# Editing a nanobody against ribosome hibernation promoting factor

The starting design was a 116-residue nanobody facing a largely helical patch on ribosome hibernation promoting factor from Myxococcota. All structures and outcomes here were computed with a predictive model, and none was tested experimentally.

Target sequence, possibly a single domain: MEIQHTAKDFELTDAIRGYAEEKFGKACSQLDGFSGIRLHLTYEQIGHSNHGDNQGCTAILFVPNSEPLKAEEATSDLYATIDAAAKDIERQVRRYREKHIERQQRGG

Starting nanobody: QVQLQESGGGLVQAGGSLRLSCAASGNVSILYFMGWYRQAPGKEREFVAGIRDDETDYADSVKGRFTISRDNAKNTVYLQMNSLKPEDTAVYYCAATDPSVLTDYWGQGTQVTVSS

In silico complex, binder last:
Amino acid sequence: MEIQHTAKDFELTDAIRGYAEEKFGKACSQLDGFSGIRLHLTYEQIGHSNHGDNQGCTAILFVPNSEPLKAEEATSDLYATIDAAAKDIERQVRRYREKHIERQQRGG
Amino acid sequence: QVQLQESGGGLVQAGGSLRLSCAASGNVSILYFMGWYRQAPGKEREFVAGIRDDETDYADSVKGRFTISRDNAKNTVYLQMNSLKPEDTAVYYCAATDPSVLTDYWGQGTQVTVSS
């Protein structure tokens, strides 16, 4: 699976990049063997406040025969934000995978 | 400003165990995330295990076999590696991130070799 990282107005550290690749790789593991799977991750530090949920991550997962799957999360901790976004993507991947099987069974 | 020193690598037979240590020195009060990454020949560096506050995370490939822990009194993070497999052979790097997540600190790495 191809993963693209974009950080708005800062440079993503190598530690965060590797962490995100593991978490989202696991989240999308039910799509192993599918072609045309691409994930775009966008990271944002929202505003200049030292308080609140200002560490954002948007995940856009491109899958065959469907609109992209999207998760948007923000917390005070980018590692926690990545965890939440990956869990959201994992739930959506599971639902997409179940729908894909159902379409094949009906069409077959 | 922060220095990380790995130790505990070596040669071990498949099924064996190793314990890696990462001692942090310098301005250690700024550290939030500490973790282990590994790089096998011809591959990119990958996340293995991490700890932040009381929360631990593991790569799927090591879950159930590896345990990360932290001794705050010694500013040291440990990786207990059990049931080692040849595919665990890599240079293991300790990494730490301050709360801003804008700065990484890395150790120089320690070699782990698992023979079949």
């Amino acid at each position: 699976m191809e993963i693209q990282h974009t950080a708005k107005d800062f440079e993503l550290t190598d530690a965060i990049r590797g962490y995100a690749e593991e978490k989202f790789g696991k989240a999308c593991s039910q799509l192993d063997g599918f072609s045309g799977i691409r994930l775009h991750l966008t990271y944002e530090q929202i505003g200049h406040s030292n308080h609140g949920d200002n560490q954002g991550c948007t995940a856009i997962l491109f899958v065959p025969n469907s609109e992209p799957l999207k998760a948007e999360e923000a917390t005070s901790d980018l590692y926690a934000t990545i965890d939440a976004a990956a869990k959201d993507i994992e739930r959506q991947v599971r639902r997409y995978r179940e729908k894909h099987i159902e379409r094949q069974q009906r069409g077959g | 400003q922060v220095q990380l020193q790995e130790s505990g690598g070596g040669l071990v037979q498949a099924g064996g165990s190793l314990r890696l240590s990462c001692a942090a020195s310098g301005n250690v009060s700024i550290l939030y995330f500490m973790g282990w990454y590994r790089q096998a020949p011809g591959k990119e560096r990958e996340f293995v295990a991490g700890i932040r506050d009381d929360e631990t995370d593991y790569a799927d490939s090591v879950k159930g076999r590896f345990t990360i822990s932290r001794d705050n009194a010694k500013n040291t993070v440990y990786l207990q590696m059990n049931s080692l497999k040849p595919e665990d052979t890599a240079v293991y790097y300790c990494a730490a991130t301050d709360p801003s997540v804008l700065t990484d600190y890395w150790g120089q790495g320690t070699q782990v070799t698992v023979s079949s």

Numbering is sequential along each chain, without an antibody scheme.

The nanobody's Tyr32, Phe33, Arg52 and Thr97 gathered around target Asp77 and Tyr79. Its framework residues Tyr37, Phe47, Asp60 and Trp106 lay along the target helix spanning Asp14 to Lys26, while its CDR3 loop reached target Phe10 and Thr13. Each round edited the nanobody and compared the result with the parent, the best design so far.

## The CDR loops and the helical patch

Round 1 put isoleucine in place of Val101, histidine in place of Leu102 and phenylalanine in place of Asp104, all in CDR3. The variant ranked far worse and could not be placed reliably. In the parent, Val101 had no steady contact, Leu102 rested on target Phe10, and Asp104 hydrogen-bonded to target Thr13 and the backbone of Asp14 and Ala15. Phenylalanine cannot make those bonds, a plausible cost.

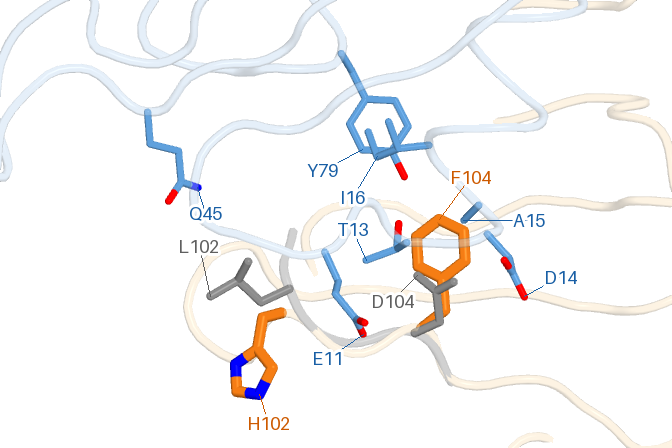
Phe104 and His102 overlaid on the parent's pose near target Thr13, Asp14 and Ala15, with old side chains gray, new ones orange and target residues blue. Throughout, dashed lines are the polar contacts of just the one model drawn; the text counts only contacts that most of the models share.

Round 2 tried valine in place of Tyr32 in CDR1, and it underperformed in silico. The tyrosine had packed against target Asp77 and hydrogen-bonded to it. Valine, shorter and without a hydroxyl, only grazed that residue, and new packing between the nanobody's Asp57 and target Lys23 apparently did not compensate.

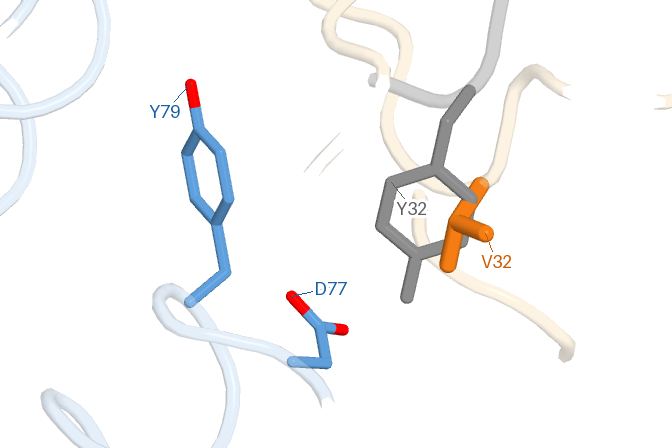
Valine in place of Tyr32, beside target Asp77 and Tyr79.

Round 3 combined tryptophan in place of Phe33 (CDR1), leucine in place of Ala59 (CDR2) and aspartate in place of Thr103 (CDR3). Together they were predicted to weaken binding greatly. Phe33 had touched target Tyr19 and Tyr79, whereas tryptophan kept only Tyr79. Position 59 still met target Glu22, and 103 still brushed target Thr13. The nanobody's Arg52 gained target Ala80, but its framework lost contacts with target Gly18 and Glu22, suggesting that the added bulk shifted the fit.

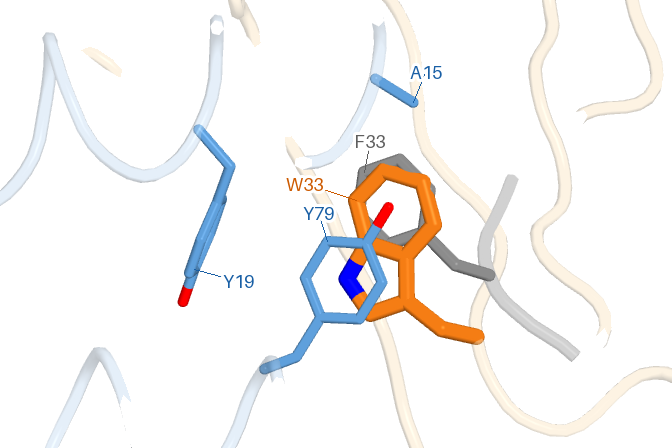
Tryptophan in place of Phe33, with target Ala15, Tyr19 and Tyr79.

In round 4, CDR2 received isoleucine in place of Arg52 and tyrosine in place of Asp57. This ranked far worse, with no dependable pose. Arg52 had formed salt bridges with target Asp77 and Asp83 and packed on Tyr79. Asp57 had bridged to target Lys23 and hydrogen-bonded to Tyr19. Neutral replacements cannot supply those charge pairs, though either edit could have been responsible.

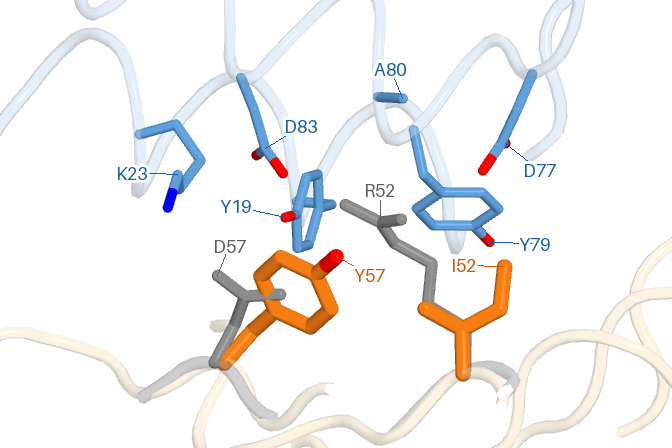
Ile52 and Tyr57 overlaid on the parent's pose, with target Tyr19, Lys23, Asp77 and Asp83.

Round 5 paired threonine in place of Phe33 with glutamate in place of Asp57, and underperformed badly in silico. Threonine reached target Tyr79 but not Tyr19. The longer glutamate kept the salt bridge to target Lys23 and the packing on Tyr19, but lost the hydrogen bond. The nanobody's Tyr32 also let go of target Asp77, so preserving charge had not been enough for this pair.

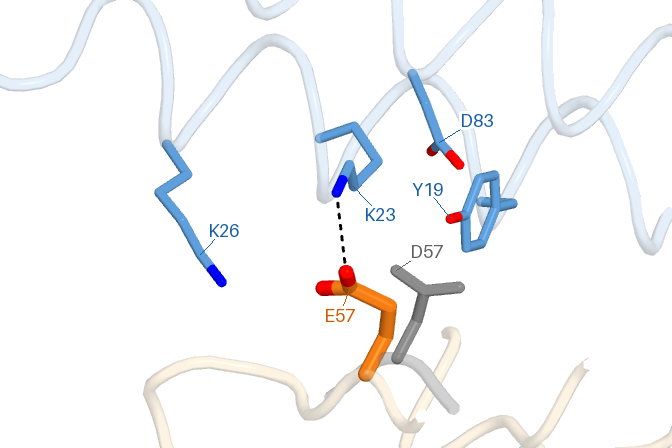
Glutamate in place of Asp57, near target Tyr19, Lys23 and Asp83.

Round 6 introduced tryptophan in place of Asp57, tyrosine in place of Thr97 and tyrosine in place of Leu102. The design ranked far worse, and its position was uncertain. Thr97, in CDR3, had packed on and hydrogen-bonded to target Tyr79. Large rings at three existing contacts may have crowded the interface.

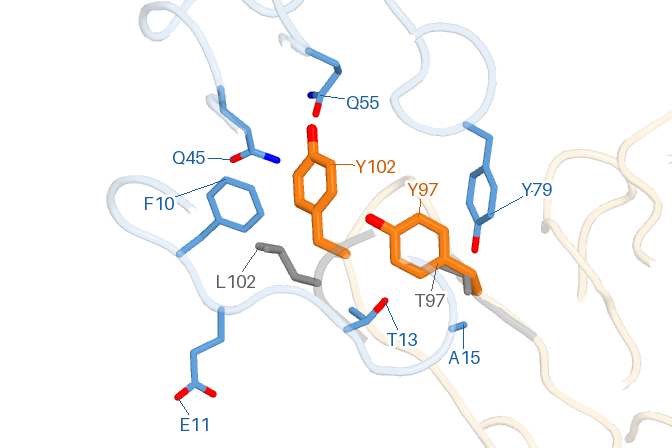
Tyr97 and Tyr102 overlaid on the parent's pose, near target Phe10 and Tyr79.

With glutamate in place of Tyr32 and tyrosine in place of Leu102, round 7 was predicted to weaken binding. Tyr102 lay against target Phe10 as leucine had. Glu32, however, exchanged a hydrogen bond and packing for a negative charge beside the equally negative target Asp77, making it the likelier cause.

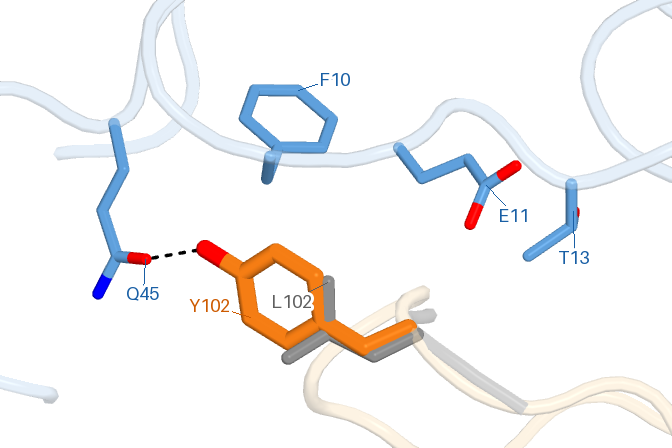
Tyrosine in place of Leu102, beside target Phe10 and Gln45.

Round 8 tested tryptophan in place of Phe33 alone, and it ranked worse. The larger ring retained both target Tyr19 and Tyr79 and even added a hydrogen bond to Tyr79. The contacts did not explain the decline: an extra bond need not mean a better design.

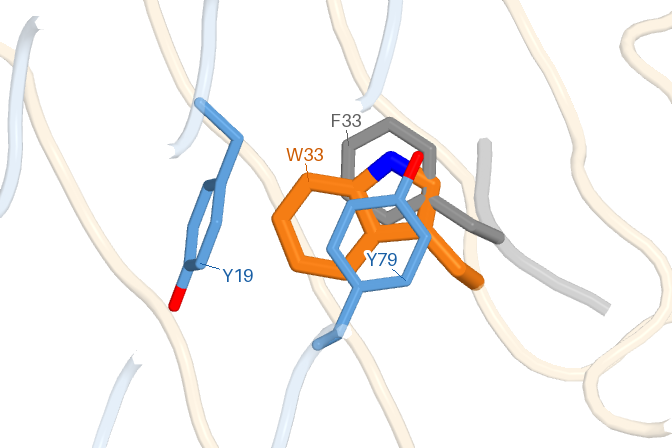
Tryptophan in place of Phe33, with target Tyr19 and Tyr79.

Round 9 used isoleucine in place of Arg52 and aspartate in place of Thr97. Predicted binding weakened sharply, and no convincing arrangement emerged. Both original residues had touched target Tyr79. Removing a positive charge and adding a negative one probably suited the neighborhood of target Asp77 and Asp83 poorly.

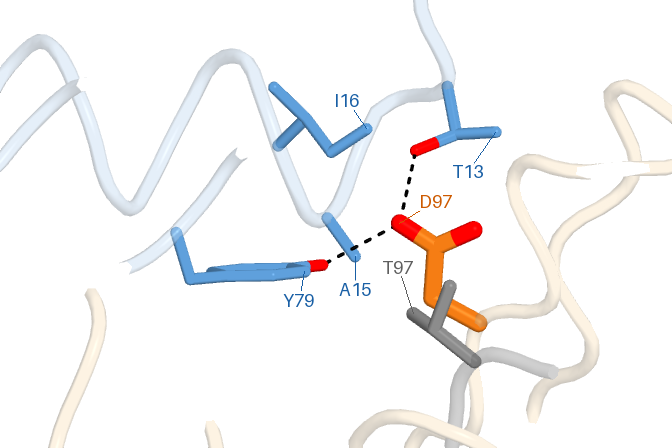
Aspartate in place of Thr97, with target Ala15, Ile16 and Tyr79.

Round 10 brought phenylalanine in place of Tyr32, alanine in place of Ser100 and threonine in place of Val101. It underperformed the parent in silico. Phenylalanine still packed on target Asp77 but lacked the hydroxyl for a hydrogen bond. Position 100 lost a faint touch on target Gln45, and 101 stayed disengaged. Every replacement of Tyr32 had now removed that bond, which suggested that it mattered.

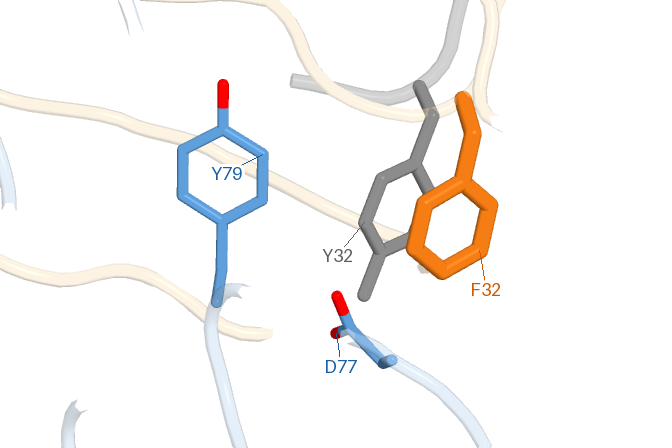
Phenylalanine in place of Tyr32, next to target Asp77 and Tyr79.

Valine in place of Phe33, the only edit of round 11, ranked far worse. It kept target Tyr79 and lost Tyr19. Since tryptophan alone had also done worse, the site seemed to prefer a ring of phenylalanine's size and shape.

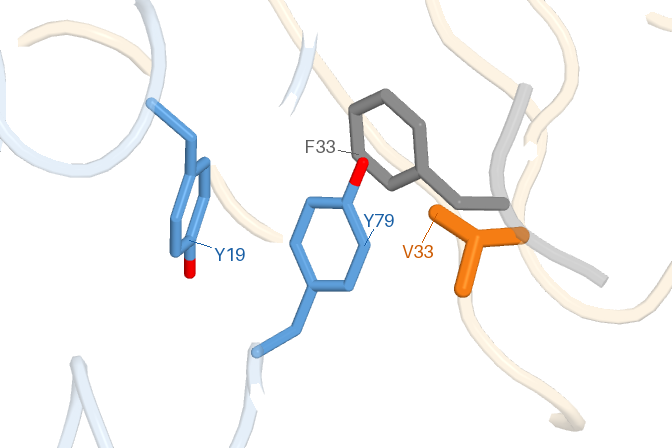
Valine in place of Phe33, with target Tyr19 and Tyr79.

## The charged contacts and the start of the helix

Round 12 placed tyrosine in place of Arg52, isoleucine in place of Val101 and tyrosine in place of Thr103. It underperformed heavily in silico and gave no trustworthy pose. The two CDR3 positions had contributed little contact, so suspicion fell on the loss of arginine's salt bridges to target Asp77 and Asp83.

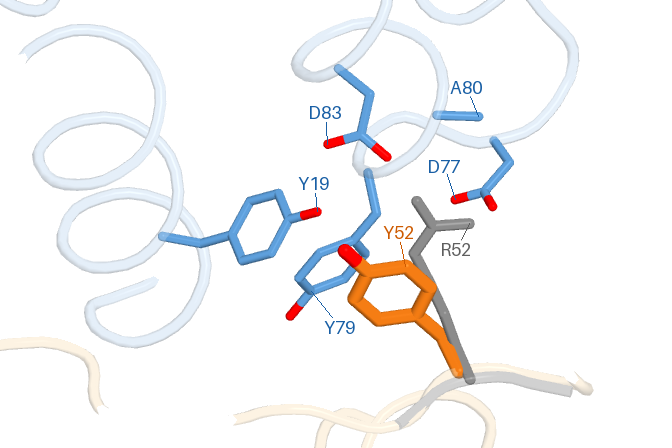
Tyr52 overlaid on the parent's pose, near target Asp77, Tyr79 and Asp83.

Round 13 joined tryptophan in place of Phe33, asparagine in place of Arg52 and phenylalanine in place of Asp57. These were predicted to weaken binding severely, and the complex was poorly defined. As in round 4, the charges facing target Lys23, Asp77 and Asp83 were gone, this time alongside an edit already unfavorable by itself.

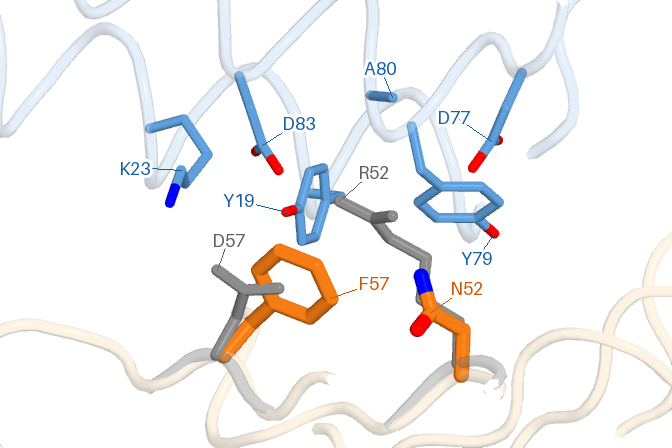
Asn52 and Phe57 overlaid on the parent's pose, with target Tyr19, Lys23, Asp77 and Asp83.

Round 14 made one edit, asparagine in place of Asp104, and ranked far worse. The nanobody no longer had a reliable placement. Aspartate had bonded to the backbone of target Asp14 and Ala15, where a helix begins. Exposed backbone NH groups at a helix's start favor a negative partner, which may be why a neutral amide of similar size could not substitute.

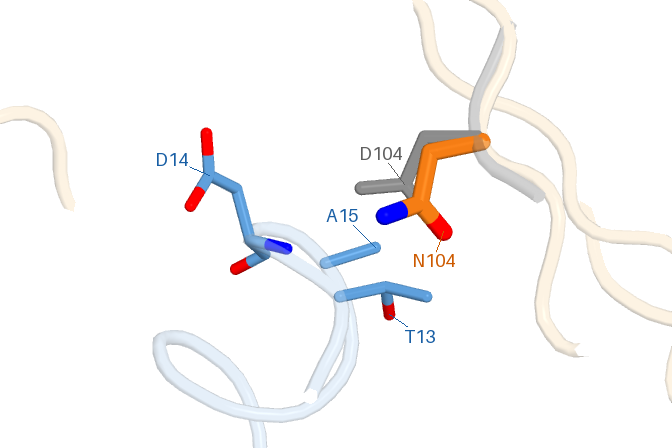
Asn104 overlaid on the parent's pose, beside target Thr13, Asp14 and Ala15.

## The CDR3 tip and the residues around Arg52

Round 15 rewrote the CDR3 tip with isoleucine in place of Pro99, alanine in place of Ser100 and glycine in place of Val101. The variant ranked better and became the parent, the first edits to be carried forward. Like the proline, Ile99 had no steady contact. Ala100 brushed target Asn50 and Gln55 as well as Gln45, and the formerly disengaged position 101 grazed target Thr13 and Ile16. The nanobody's Asp104 lost its hydrogen bond to target Thr13 but kept its backbone bonds. Removing proline and adding glycine may have let the loop settle differently, though no single edit could be credited.

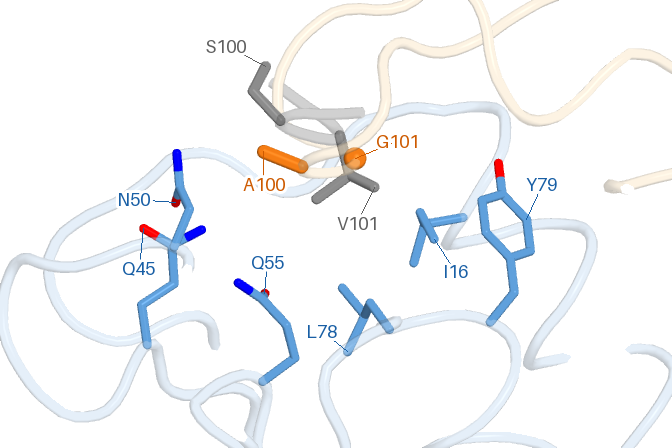
Ala100 and Gly101, with target Ile16, Gln45, Asn50 and Gln55.

Round 16 added isoleucine in place of Leu31 (CDR1) and valine in place of Glu55 (CDR2). The pair was predicted to strengthen binding, and both edits joined the parent. Neither new residue touched the target steadily, but Glu55 had sat near target Asp83, so relief of repulsion was a reasonable explanation. An unfavorable approach between the nanobody's Asp60 and target Glu22 also disappeared, as did its Thr97's packing on target Tyr79.

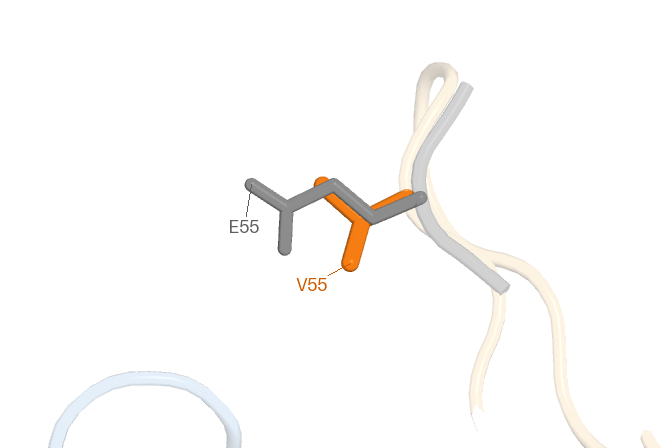
Valine in place of Glu55, with no target residue close enough to draw.

Round 17 tried tryptophan in place of Arg52 and serine in place of Leu102. It ranked far worse, without a credible pose, and the parent was retained. Tryptophan could not form the salt bridges to target Asp77 and Asp83, and serine offered little nonpolar surface for target Phe10. Either loss could have contributed.

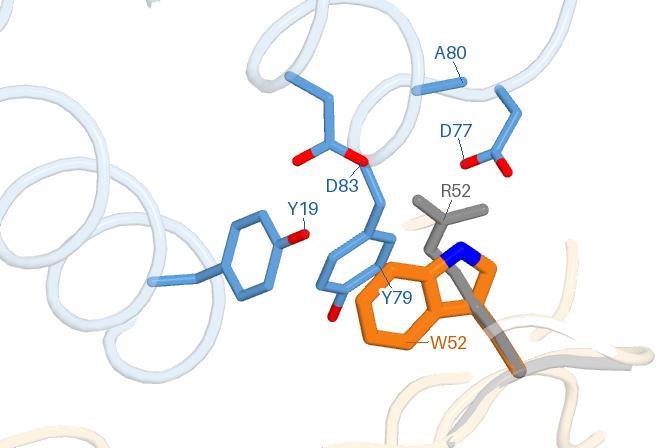
Trp52 overlaid on the parent's pose, near target Asp77, Tyr79 and Asp83.

In round 18, proline in place of Asp53 in CDR2 outperformed the parent in silico and was kept. Position 53 had no steady contact before or after, although the nanobody's Ile99 now packed on target Asp77. The effect was presumably indirect: proline may have stiffened the loop beside Arg52, or shedding a negative charge may have helped near an acidic surface.

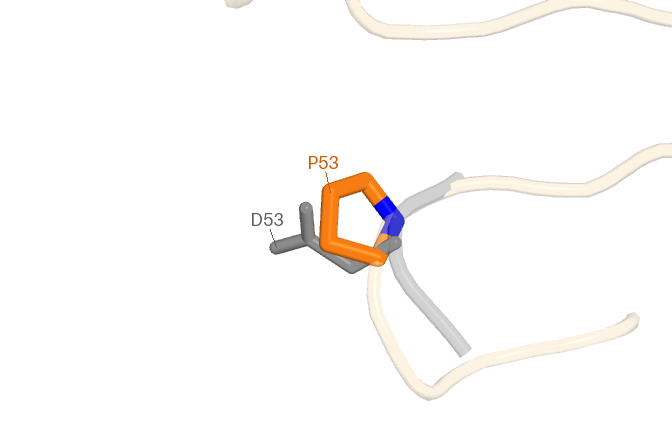
Proline in place of Asp53, with no target residue near enough to show.

## The resulting interface

The best design carried Ile31, Pro53, Val55, Ile99, Ala100 and Gly101. It ranked far better than the start, with a confidently predicted interface.

Final nanobody: QVQLQESGGGLVQAGGSLRLSCAASGNVSIIYFMGWYRQAPGKEREFVAGIRPDVTDYADSVKGRFTISRDNAKNTVYLQMNSLKPEDTAVYYCAATDIAGLTDYWGQGTQVTVSS

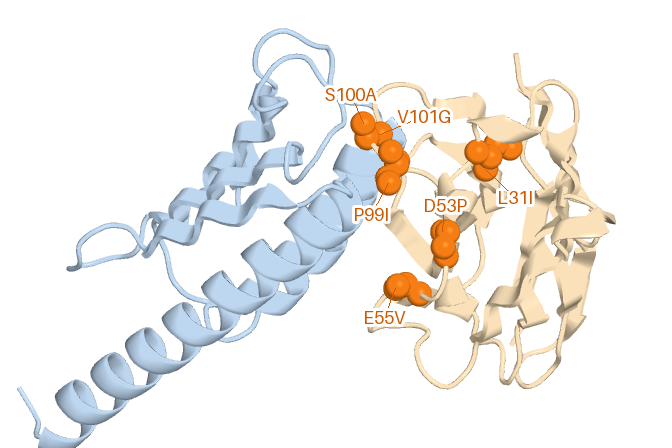
The whole final complex, with the target pale blue, the nanobody pale orange and side chains that differ from the start as orange spheres.

In this model, the nanobody's Ile99 made a backbone hydrogen bond with target Leu78, and its Gly101 backbone bonded to target Thr13. Its Phe33 packed only on target Tyr79, so that residue's contact with target Tyr19 was not indispensable.

For this target, the predictions favored a nanobody with aspartate at 104 for the start of the helix, tyrosine at 32 to bond with target Asp77, and phenylalanine at 33 against target Tyr79. Single edits supported each of these. They also favored keeping Arg52 for target Asp77 and Asp83, Asp57 for target Tyr19 and Lys23, Thr97 for target Tyr79 and Leu102 for target Phe10, although these were only ever changed alongside other residues. The framework contacts along the helix persisted but were not tested.

The predicted gains came from positions with little or no initial contact: a CDR3 tip containing glycine, and neutral residues at 53 and 55. The predictions argued against removing salt bridges, placing acids near target Asp77 or Asp83, neutralizing the nanobody's Asp104, or exchanging its Phe33 for something larger or smaller.